# Side-chain requirements of a minibinder against a DUF1566 domain-containing protein

## The starting interface

The starting design was an 82-residue minibinder that laid its β-sheet and adjoining loops against a DUF1566 domain-containing protein from Betaproteobacteria. All structures and all effects of substitutions were predicted computationally, and none was measured.

Target sequence: MPPITLDAIKAEHSRIGEMIAAFEAQASKPEAIHFPEALIEINPGEHYAGLIVGKDGEPSYHLILLPGQADDITWDKAKDWAKEAGGELPTRREQALLYANLKEQFEERWYWSGEINASAAEYAWSQTFYDGYQSYGHRSSKLRARAVRRLEIQ

Starting binder sequence: MRKKFKLALGEEGLEVNKRGNFLRSVANLEDEDGDDYMVSIHQKGDKVHVEIDDGAEDSDDEEDNQDALEAAIEYLEEALAR

Predicted starting complex, target first:
Amino acid sequence: MPPITLDAIKAEHSRIGEMIAAFEAQASKPEAIHFPEALIEINPGEHYAGLIVGKDGEPSYHLILLPGQADDITWDKAKDWAKEAGGELPTRREQALLYANLKEQFEERWYWSGEINASAAEYAWSQTFYDGYQSYGHRSSKLRARAVRRLEIQ
Amino acid sequence: MRKKFKLALGEEGLEVNKRGNFLRSVANLEDEDGDDYMVSIHQKGDKVHVEIDDGAEDSDDEEDNQDALEAAIEYLEEALAR
Repeated sequence: MPPITLDAIKAEHSRIGEMIAAFEAQASKPEAIHFPEALIEINPGEHYAGLIVGKDGEPSYHLILLPGQADDITWDKAKDWAKEAGGELPTRREQALLYANLKEQFEERWYWSGEINASAAEYAWSQTFYDGYQSYGHRSSKLRARAVRRLEIQ
Repeated sequence: MRKKFKLALGEEGLEVNKRGNFLRSVANLEDEDGDDYMVSIHQKGDKVHVEIDDGAEDSDDEEDNQDALEAAIEYLEEALAR
């Protein structure tokens, strides 16, 4: 290897200095999140629930509550029912948004989410719309279900 | 004859306030026929909200629901006594 020279050291120091300056300039700039204007079609019986902000590079999307409700339904059947309704069971995060914005569209009962309890797969997460509390029940329990659809923001 | 119940999954869902007073309980119970019940009890102010959801084929059975509630209360009392 060629011997290390003072000029090589100075070049590397300057390059590090440029990287530091670029980092400091990046850190001082305000971040912005763009939400373009959108015309969102809401079909009869649907309700707009709001925006889900994407995490970790995932796209943000609009959440829409579909019409209809299943009563006294097990988790597995609720998943199938939601697909037939044109959507999916909401995630827990989506259920929190539904409680915040559309509580009046639900009864004060437990509703299935689409999420399995990772620690005990015989159980699935649900939310009571009495107060928005989330817990899990055995997948054979008969709760209520509603379905959502998602519109990704480009 | 009253149905007997057992906890199917521990005492998860028990929540107390900062002073240790009861706020809510969610009990997952299994009856002797293997049917699962989810019994939730929530205290809000001076009111108590109760919801019972079961997997039994005849989910309208008020006597079975009352038995499930009584079992859930017994387990809650045991958990609070610890």

At the centre of the site, the target's Trp110 was surrounded by the binder's Val26, Met38, Ser40 and Glu51, while the neighbouring Arg109 formed salt bridges with binder Glu51 and Asp53. On one flank, binder Arg24 and His42 faced the target's Tyr130, Asp131 and Tyr133. Elsewhere, binder Leu9 rested against target Tyr123 and Tyr136, and the end of the binder's fifth strand ran beside the target loop from Ser140 to Leu143. Throughout, residues numbered above 100 belong to the target and the others to the binder.

## The tyrosine-rich flanks and the surroundings of Trp110

When Gly13Val and Arg24Phe were introduced into the starting design, predicted binding declined sharply. Arg24 had formed a salt bridge with the target's Asp131 and lain against Tyr133, which Gly13 only grazed. The variant could not be placed reliably on the target. Either the lost charge pair or a branched side chain at a flexible loop glycine could have been responsible.

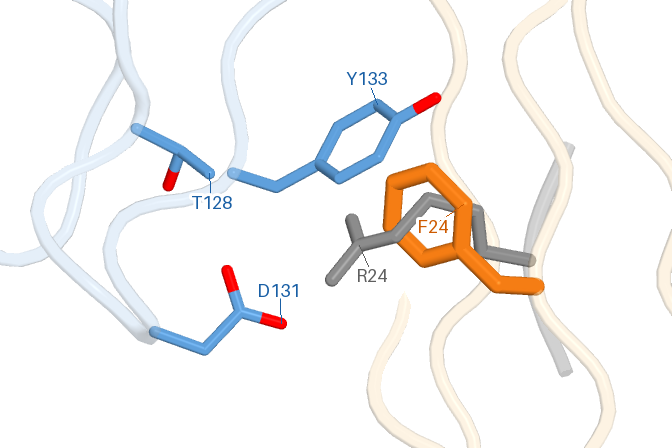
Arg24Phe near target Thr128, Asp131 and Tyr133, with the old side chain in gray, the new one in orange and target residues in blue. Dashes in these pictures mark polar contacts in a single prediction; some don't hold up in repeat predictions, and the text doesn't count them.

With Glu12Asp, Ser40Asn and Ala56Leu, computed binding came out far weaker than for the starting design. Originally, Glu12 had leaned on the target's Tyr136, Ser40 had hydrogen-bonded to Trp110, and the Ala56 backbone had bonded to Lys142. No dependable bound arrangement remained. Asparagine may have fitted poorly where a small hydroxyl met the indole ring, although its effect was not isolated.

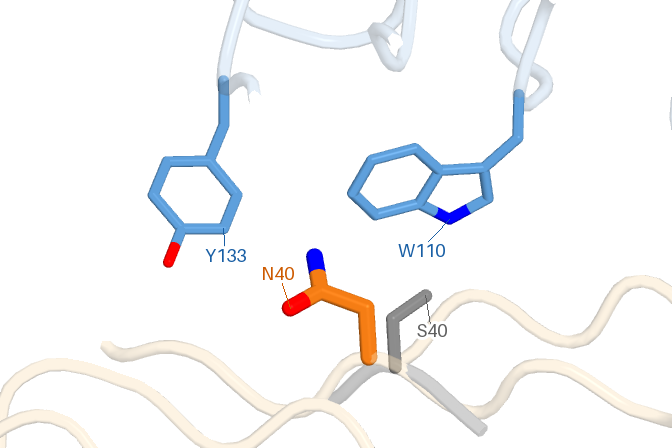
Ser40Asn beside the target's Trp110 and Tyr133.

The variant carrying Leu9Ile, Glu12Thr and Lys44Gly was compared with the starting design, and its predicted binding was judged far worse. All three original side chains had covered target tyrosines: Leu9 met Tyr123 and Tyr136, Glu12 met Tyr136, and Lys44 met Tyr130. Reshaping two and removing the third plausibly uncovered these rings, but the modelled complex was too uncertain to show it.

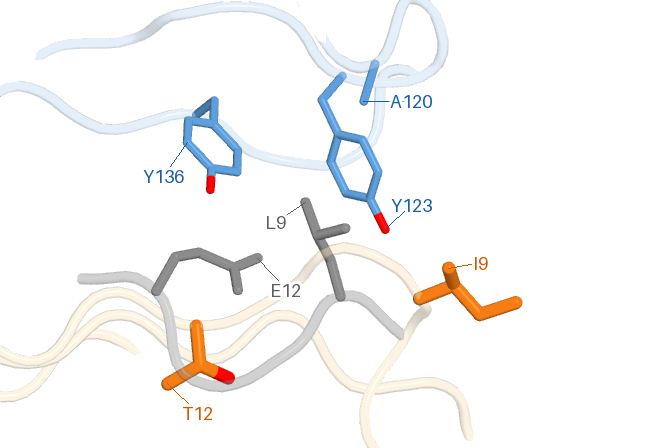
Leu9Ile and Glu12Thr with target Ala120, Tyr123 and Tyr136.

Given Val26Asn and Glu51Trp, expected binding dropped steeply. Val26 had offered a nonpolar surface to the target's Trp110 and Ser135. Glu51 had paired with Arg109 and hydrogen-bonded to both the backbone and side chain of Trp110. The variant, which found no well-defined position, put a polar amide beside the indole and replaced the carboxylate with a bulky ring, and either change could have disrupted the centre.

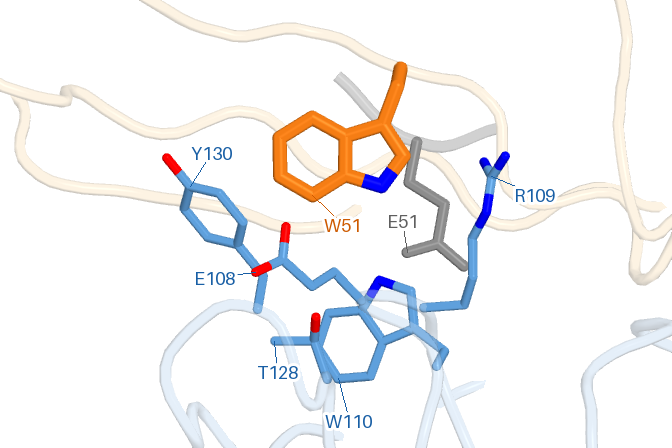
Glu51Trp among target Glu108, Arg109, Trp110, Thr128 and Tyr130.

Swapping in Glu15Arg, Glu51Asp and Asp54Ile left a much weaker predicted binder. Glu15 had scarcely reached the target's Tyr133, and Asp54 had bonded to Lys142 through the backbone, so Glu51 had the most side-chain interactions to lose. Aspartate kept the charge but was one methylene shorter, perhaps too short to engage Arg109 and Trp110 together. Without a reliable complex, this remained conjecture.

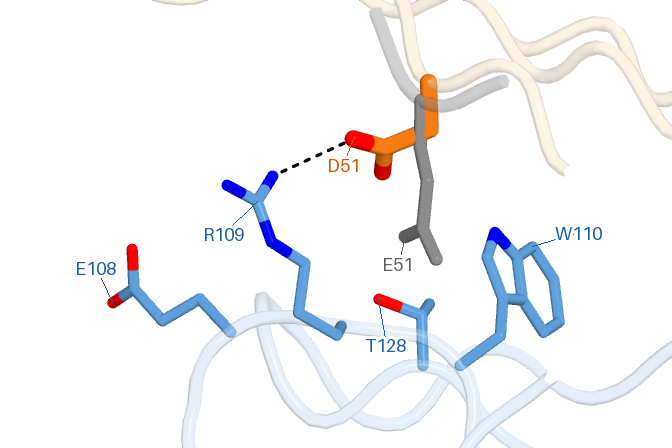
Glu51Asp with target Glu108, Arg109, Trp110 and Thr128.

Modelled binding with Met38Tyr and Glu51Tyr worsened greatly, and the binder's placement was again uncertain. The flexible Met38 had fitted against the target's Trp110 and Leu143. Two rigid rings may have crowded Trp110, while the salt bridge from Glu51 to Arg109 was no longer possible. The starting design remained the best design so far.

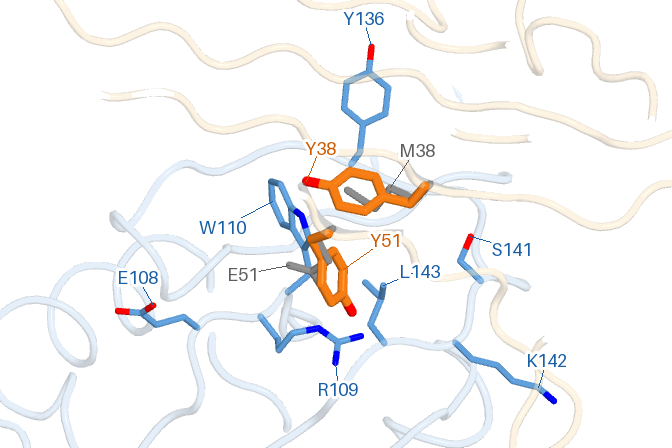
Met38Tyr and Glu51Tyr laid onto the starting design's pose, near target Arg109, Trp110, Tyr136 and Leu143.

## His138 and the loop from Ser140 to Leu143

When Asp36Phe and Gly55Ser were introduced, predicted binding improved greatly. Asp36 had hydrogen-bonded to the target's His138 and Ser140, whereas Phe36 simply lay against His138. Ser55 settled against Ser140, which glycine had only brushed. Binder His42 also gained contact with Tyr133, and Met38 lost contact with Leu143. An aromatic face may have suited the histidine better than a carboxylate that is costly to desolvate, but the two substitutions were not separated. Both were carried forward.

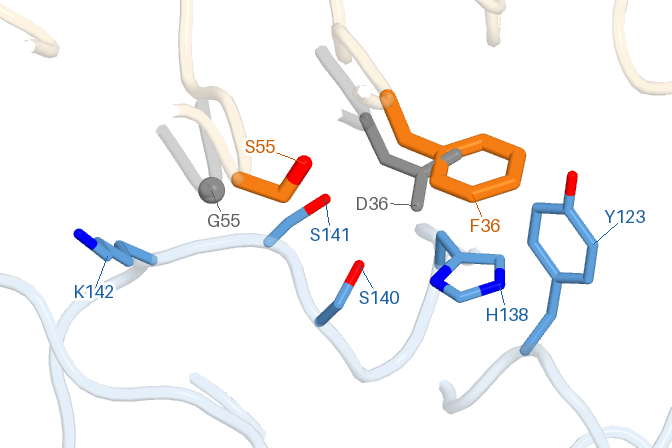
Asp36Phe and Gly55Ser with target Tyr123, His138, Ser140, Ser141 and Lys142.

With Asp53Gln and Asp54Thr, computed binding came out stronger than for the best design so far. The longer, neutral Gln53 reached the target's Trp110 as well as Leu143, and Thr54 preserved the backbone hydrogen bond to Lys142. Further away, Glu15 gained hydrogen bonds to Tyr133 and Ser135, and the Glu12 backbone gained one to Tyr136. Ser40 and His42 lost their bonds to Trp110 and Asp131, respectively, and Val26 drew away from Trp110. Less charge beside a leucine and threonine's preference for strands could each have helped. The pair was retained.

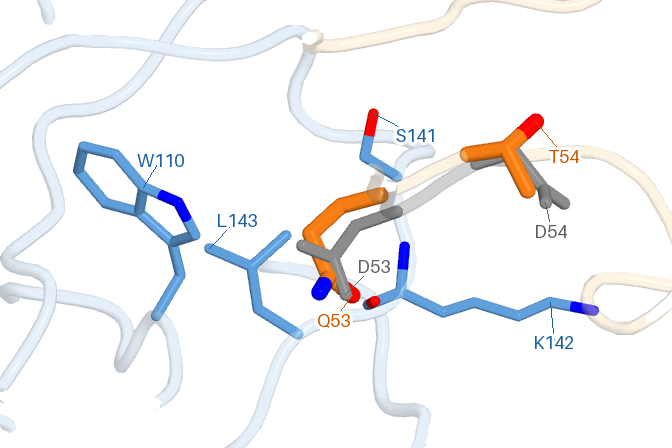
Asp53Gln and Asp54Thr beside target Trp110, Ser141, Lys142 and Leu143.

The variant combining Asn17Glu, Arg24Phe and Gln53Asn was judged a better predicted binder than the best design so far, and replaced it. Asn53 gave up the target's Trp110 but stayed against Leu143 and hydrogen-bonded to the Lys142 backbone. Glu17 kept the bond that asparagine had made to Tyr133, and Phe24 lay against Asp131 and Tyr133 without the former salt bridge. Binder Arg19, Val26 and Met38 picked up contacts with Tyr133, Trp110 and Tyr136, respectively. Arg24 was thus dispensable here, suggesting that the earlier loss involving Arg24Phe arose from Gly13Val or from the different sequence background.

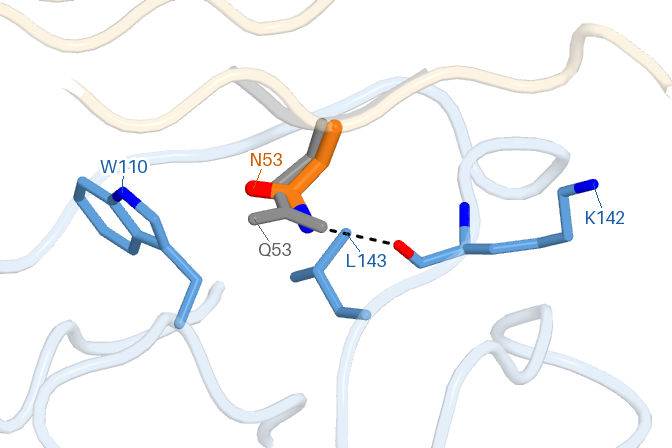
Gln53Asn with target Trp110, Lys142 and Leu143.

## The sheet face and its edges

Given Arg19Leu, Ser40Met and Thr54Trp, expected binding dropped. Leu19 did not sustain arginine's contact with the target's Tyr133. Met40 touched Trp110 and Thr128 but lacked the serine's hydrogen bond to Trp110, which was present again in the best design so far. Trp54 made only the existing backbone bond to Lys142, and Met38 lost Tyr136. The added nonpolar bulk apparently did not repay these losses.

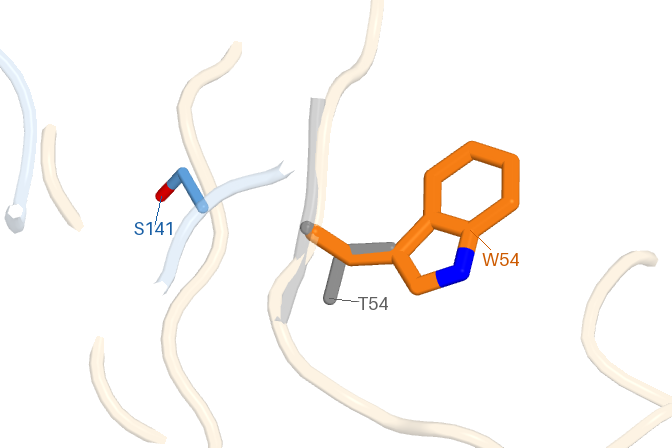
Thr54Trp beside the target's Ser141.

Swapping in Glu15Trp, Phe24His and Phe36Val produced a weaker predicted binder. Trp15 spread over the target's Trp125, Tyr133 and Tyr136, keeping a hydrogen bond to Tyr133 but not to Ser135. His24 bonded to Asp131, and Val36 touched both His138 and Ser140. These new contacts did not readily explain the decline, although Tyr133 lost its contacts with binder Arg19 and Val26, and His138 lost its aromatic partner.

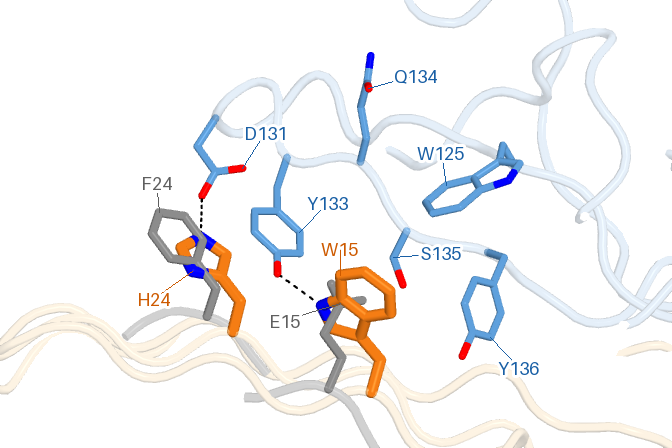
Glu15Trp and Phe24His near target Trp125, Asp131, Tyr133, Ser135 and Tyr136.

Modelled binding with Leu9Phe and Met38Gln worsened. Phe9 kept leucine's contacts with the target's Ala120 and Tyr123 and added Tyr136. Gln38 stayed against Trp110 but lost Tyr136, and binder Asn53 lost its bond to the Lys142 backbone. A polar amide was plausibly a poor replacement for methionine between two aromatic residues, though the larger Phe9 may also have contributed.

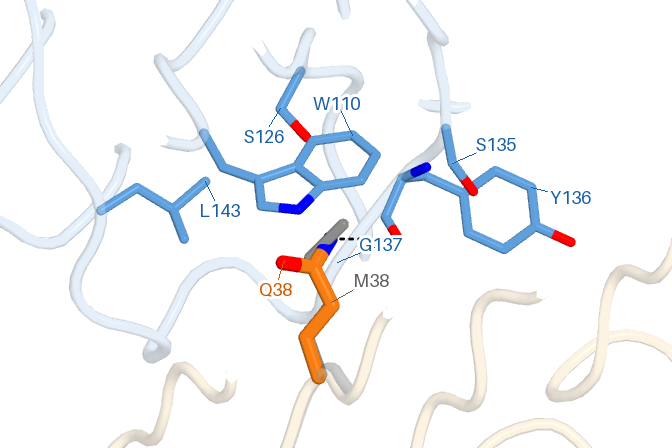
Met38Gln among target Trp110, Ser126, Ser135, Tyr136, Gly137 and Leu143.

When Phe36Tyr and Ala56Thr were introduced, predicted binding held steady. Tyr36 met the target's His138 as phenylalanine had, and Thr56 maintained the backbone hydrogen bond to Lys142. Neither added hydroxyl found a target partner, consistent with the ring mattering at one position and the main chain at the other. Neither substitution was kept.

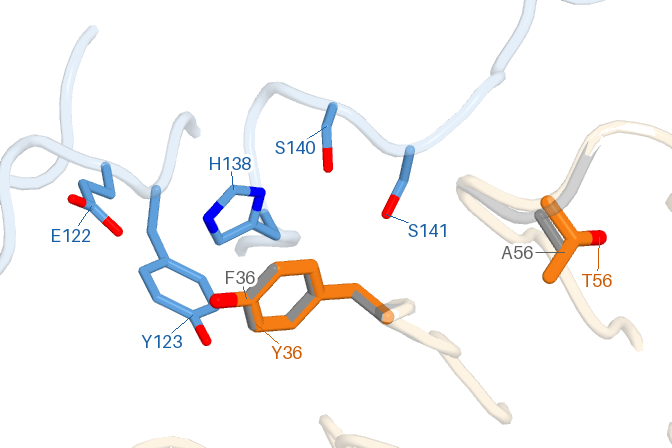
Phe36Tyr and Ala56Thr with target Glu122, Tyr123, His138, Ser140 and Ser141.

With Glu12Met, Met38Val and Ala56Tyr, computed binding came out weaker than for the best design so far. Met12 retained the backbone bond to the target's Tyr136. The short Val38, however, no longer reached Trp110 or Tyr136 and merely skimmed Gly137, His138 and Ser141, while Tyr56 lost the backbone bond to Lys142. A gap at the centre and a loosened edge were both plausible causes.

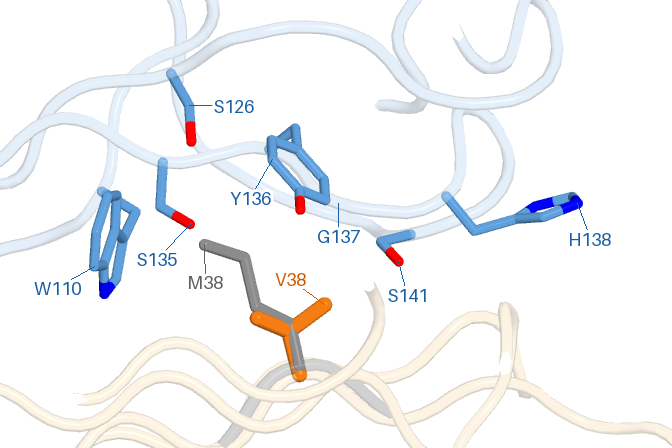
Met38Val near target Trp110, Tyr136, Gly137, His138 and Ser141.

## The stretch from Thr128 to Tyr136

The Met38Val and His42Tyr variant was set against the best design so far, and its predicted binding was judged far worse. Val38 again fell short of the target's Trp110 and Tyr136. His42 had hydrogen-bonded to Asp131 and touched Tyr133, whereas Tyr42 bonded to Thr128 and lay against Tyr130 and Asp131. Binder Phe24 shifted from Asp131 to Trp110, and Glu17 and Arg19 both lost Tyr133. The larger ring seemed to have disturbed this flank while the centre was also underfilled.

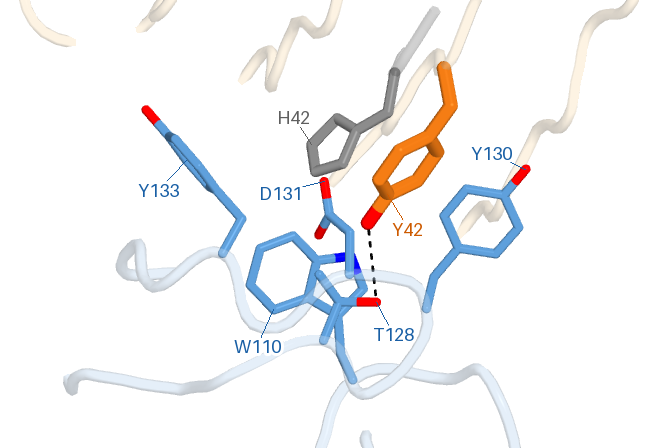
His42Tyr among target Trp110, Thr128, Tyr130, Asp131 and Tyr133.

Given Glu15Val and Ser55Asp, expected binding stayed level. Val15 exchanged hydrogen bonds with the target's Tyr133 and Ser135 for nonpolar contact with Tyr136. Asp55 added a hydrogen bond to Ser140, while Ala56 lost its bond to Lys142 and His42 sat less closely against Asp131. Either gains and losses cancelled or these interactions contributed little. The substitutions were not carried forward.

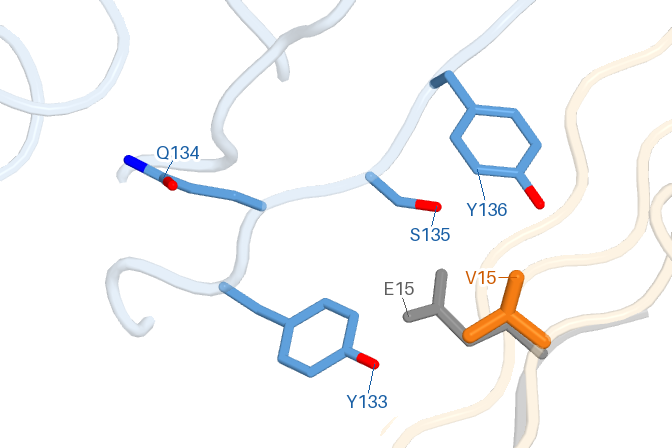
Glu15Val beside target Tyr133, Gln134, Ser135 and Tyr136.

Swapping in Glu12Ile, His42Tyr and Glu57Trp yielded a weaker predicted binder. Ile12 lost the backbone bond to the target's Tyr136, and Trp57, like the glutamate before it, hardly reached Lys142. Tyr42 again bonded to Thr128 in place of Asp131, with the same shift of Phe24 and the same withdrawal of Glu17 and Arg19 from Tyr133. This recurrence, with Met38 intact, suggested that His42Tyr drove the rearrangement, although its cost was never isolated.

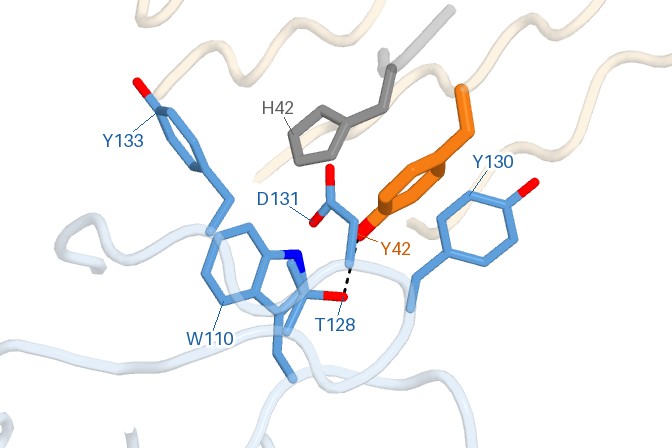
His42Tyr with the target's Trp110, Thr128, Tyr130, Asp131 and Tyr133.

## The interface as a whole

The best design overall was the variant that introduced Asn17Glu, Arg24Phe and Gln53Asn, having inherited Asp36Phe, Asp54Thr and Gly55Ser. It was predicted to bind far better than the starting design, and its interface was modelled with confidence.

Final binder sequence: MRKKFKLALGEEGLEVEKRGNFLFSVANLEDEDGDFYMVSIHQKGDKVHVEINTSAEDSDDEEDNQDALEAAIEYLEEALAR

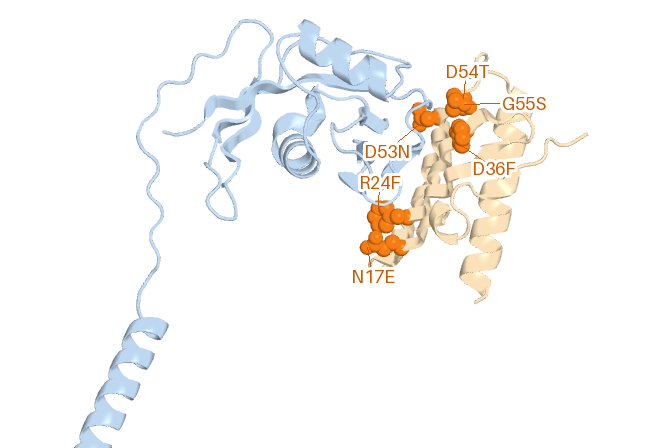
The final complex, with the target in pale blue, the binder in pale orange and side chains that differ from the start as orange spheres.

Because every variant combined substitutions, the preferences of individual positions remained inferences. At the centre, the predictions favoured enclosing the target's Trp110 with a nonpolar Val26, a long, flexible Met38, a small hydrogen-bonding Ser40, and a Glu51 able to reach Arg109 and the Trp110 backbone. Every variant that altered one of these four fared worse. Around the target's Asp131 and Tyr133, they favoured histidine at binder position 42 and accommodated phenylalanine at 24, supported by Glu17 and Arg19, while Leu9 and Asn28 covered Tyr123.

Towards the target's His138 and the following loop, the predictions favoured an aromatic ring at binder position 36, either phenylalanine or tyrosine, a neutral amide at 53, a small polar residue at 55, and backbone hydrogen bonding to Lys142. Position 15 appeared tolerant of valine. The changes to avoid, on this computed evidence, were shortening or enlarging Glu51, placing a short or polar residue at 38, enlarging Ser40 or His42, and adding bulk at loop positions 13 and 56.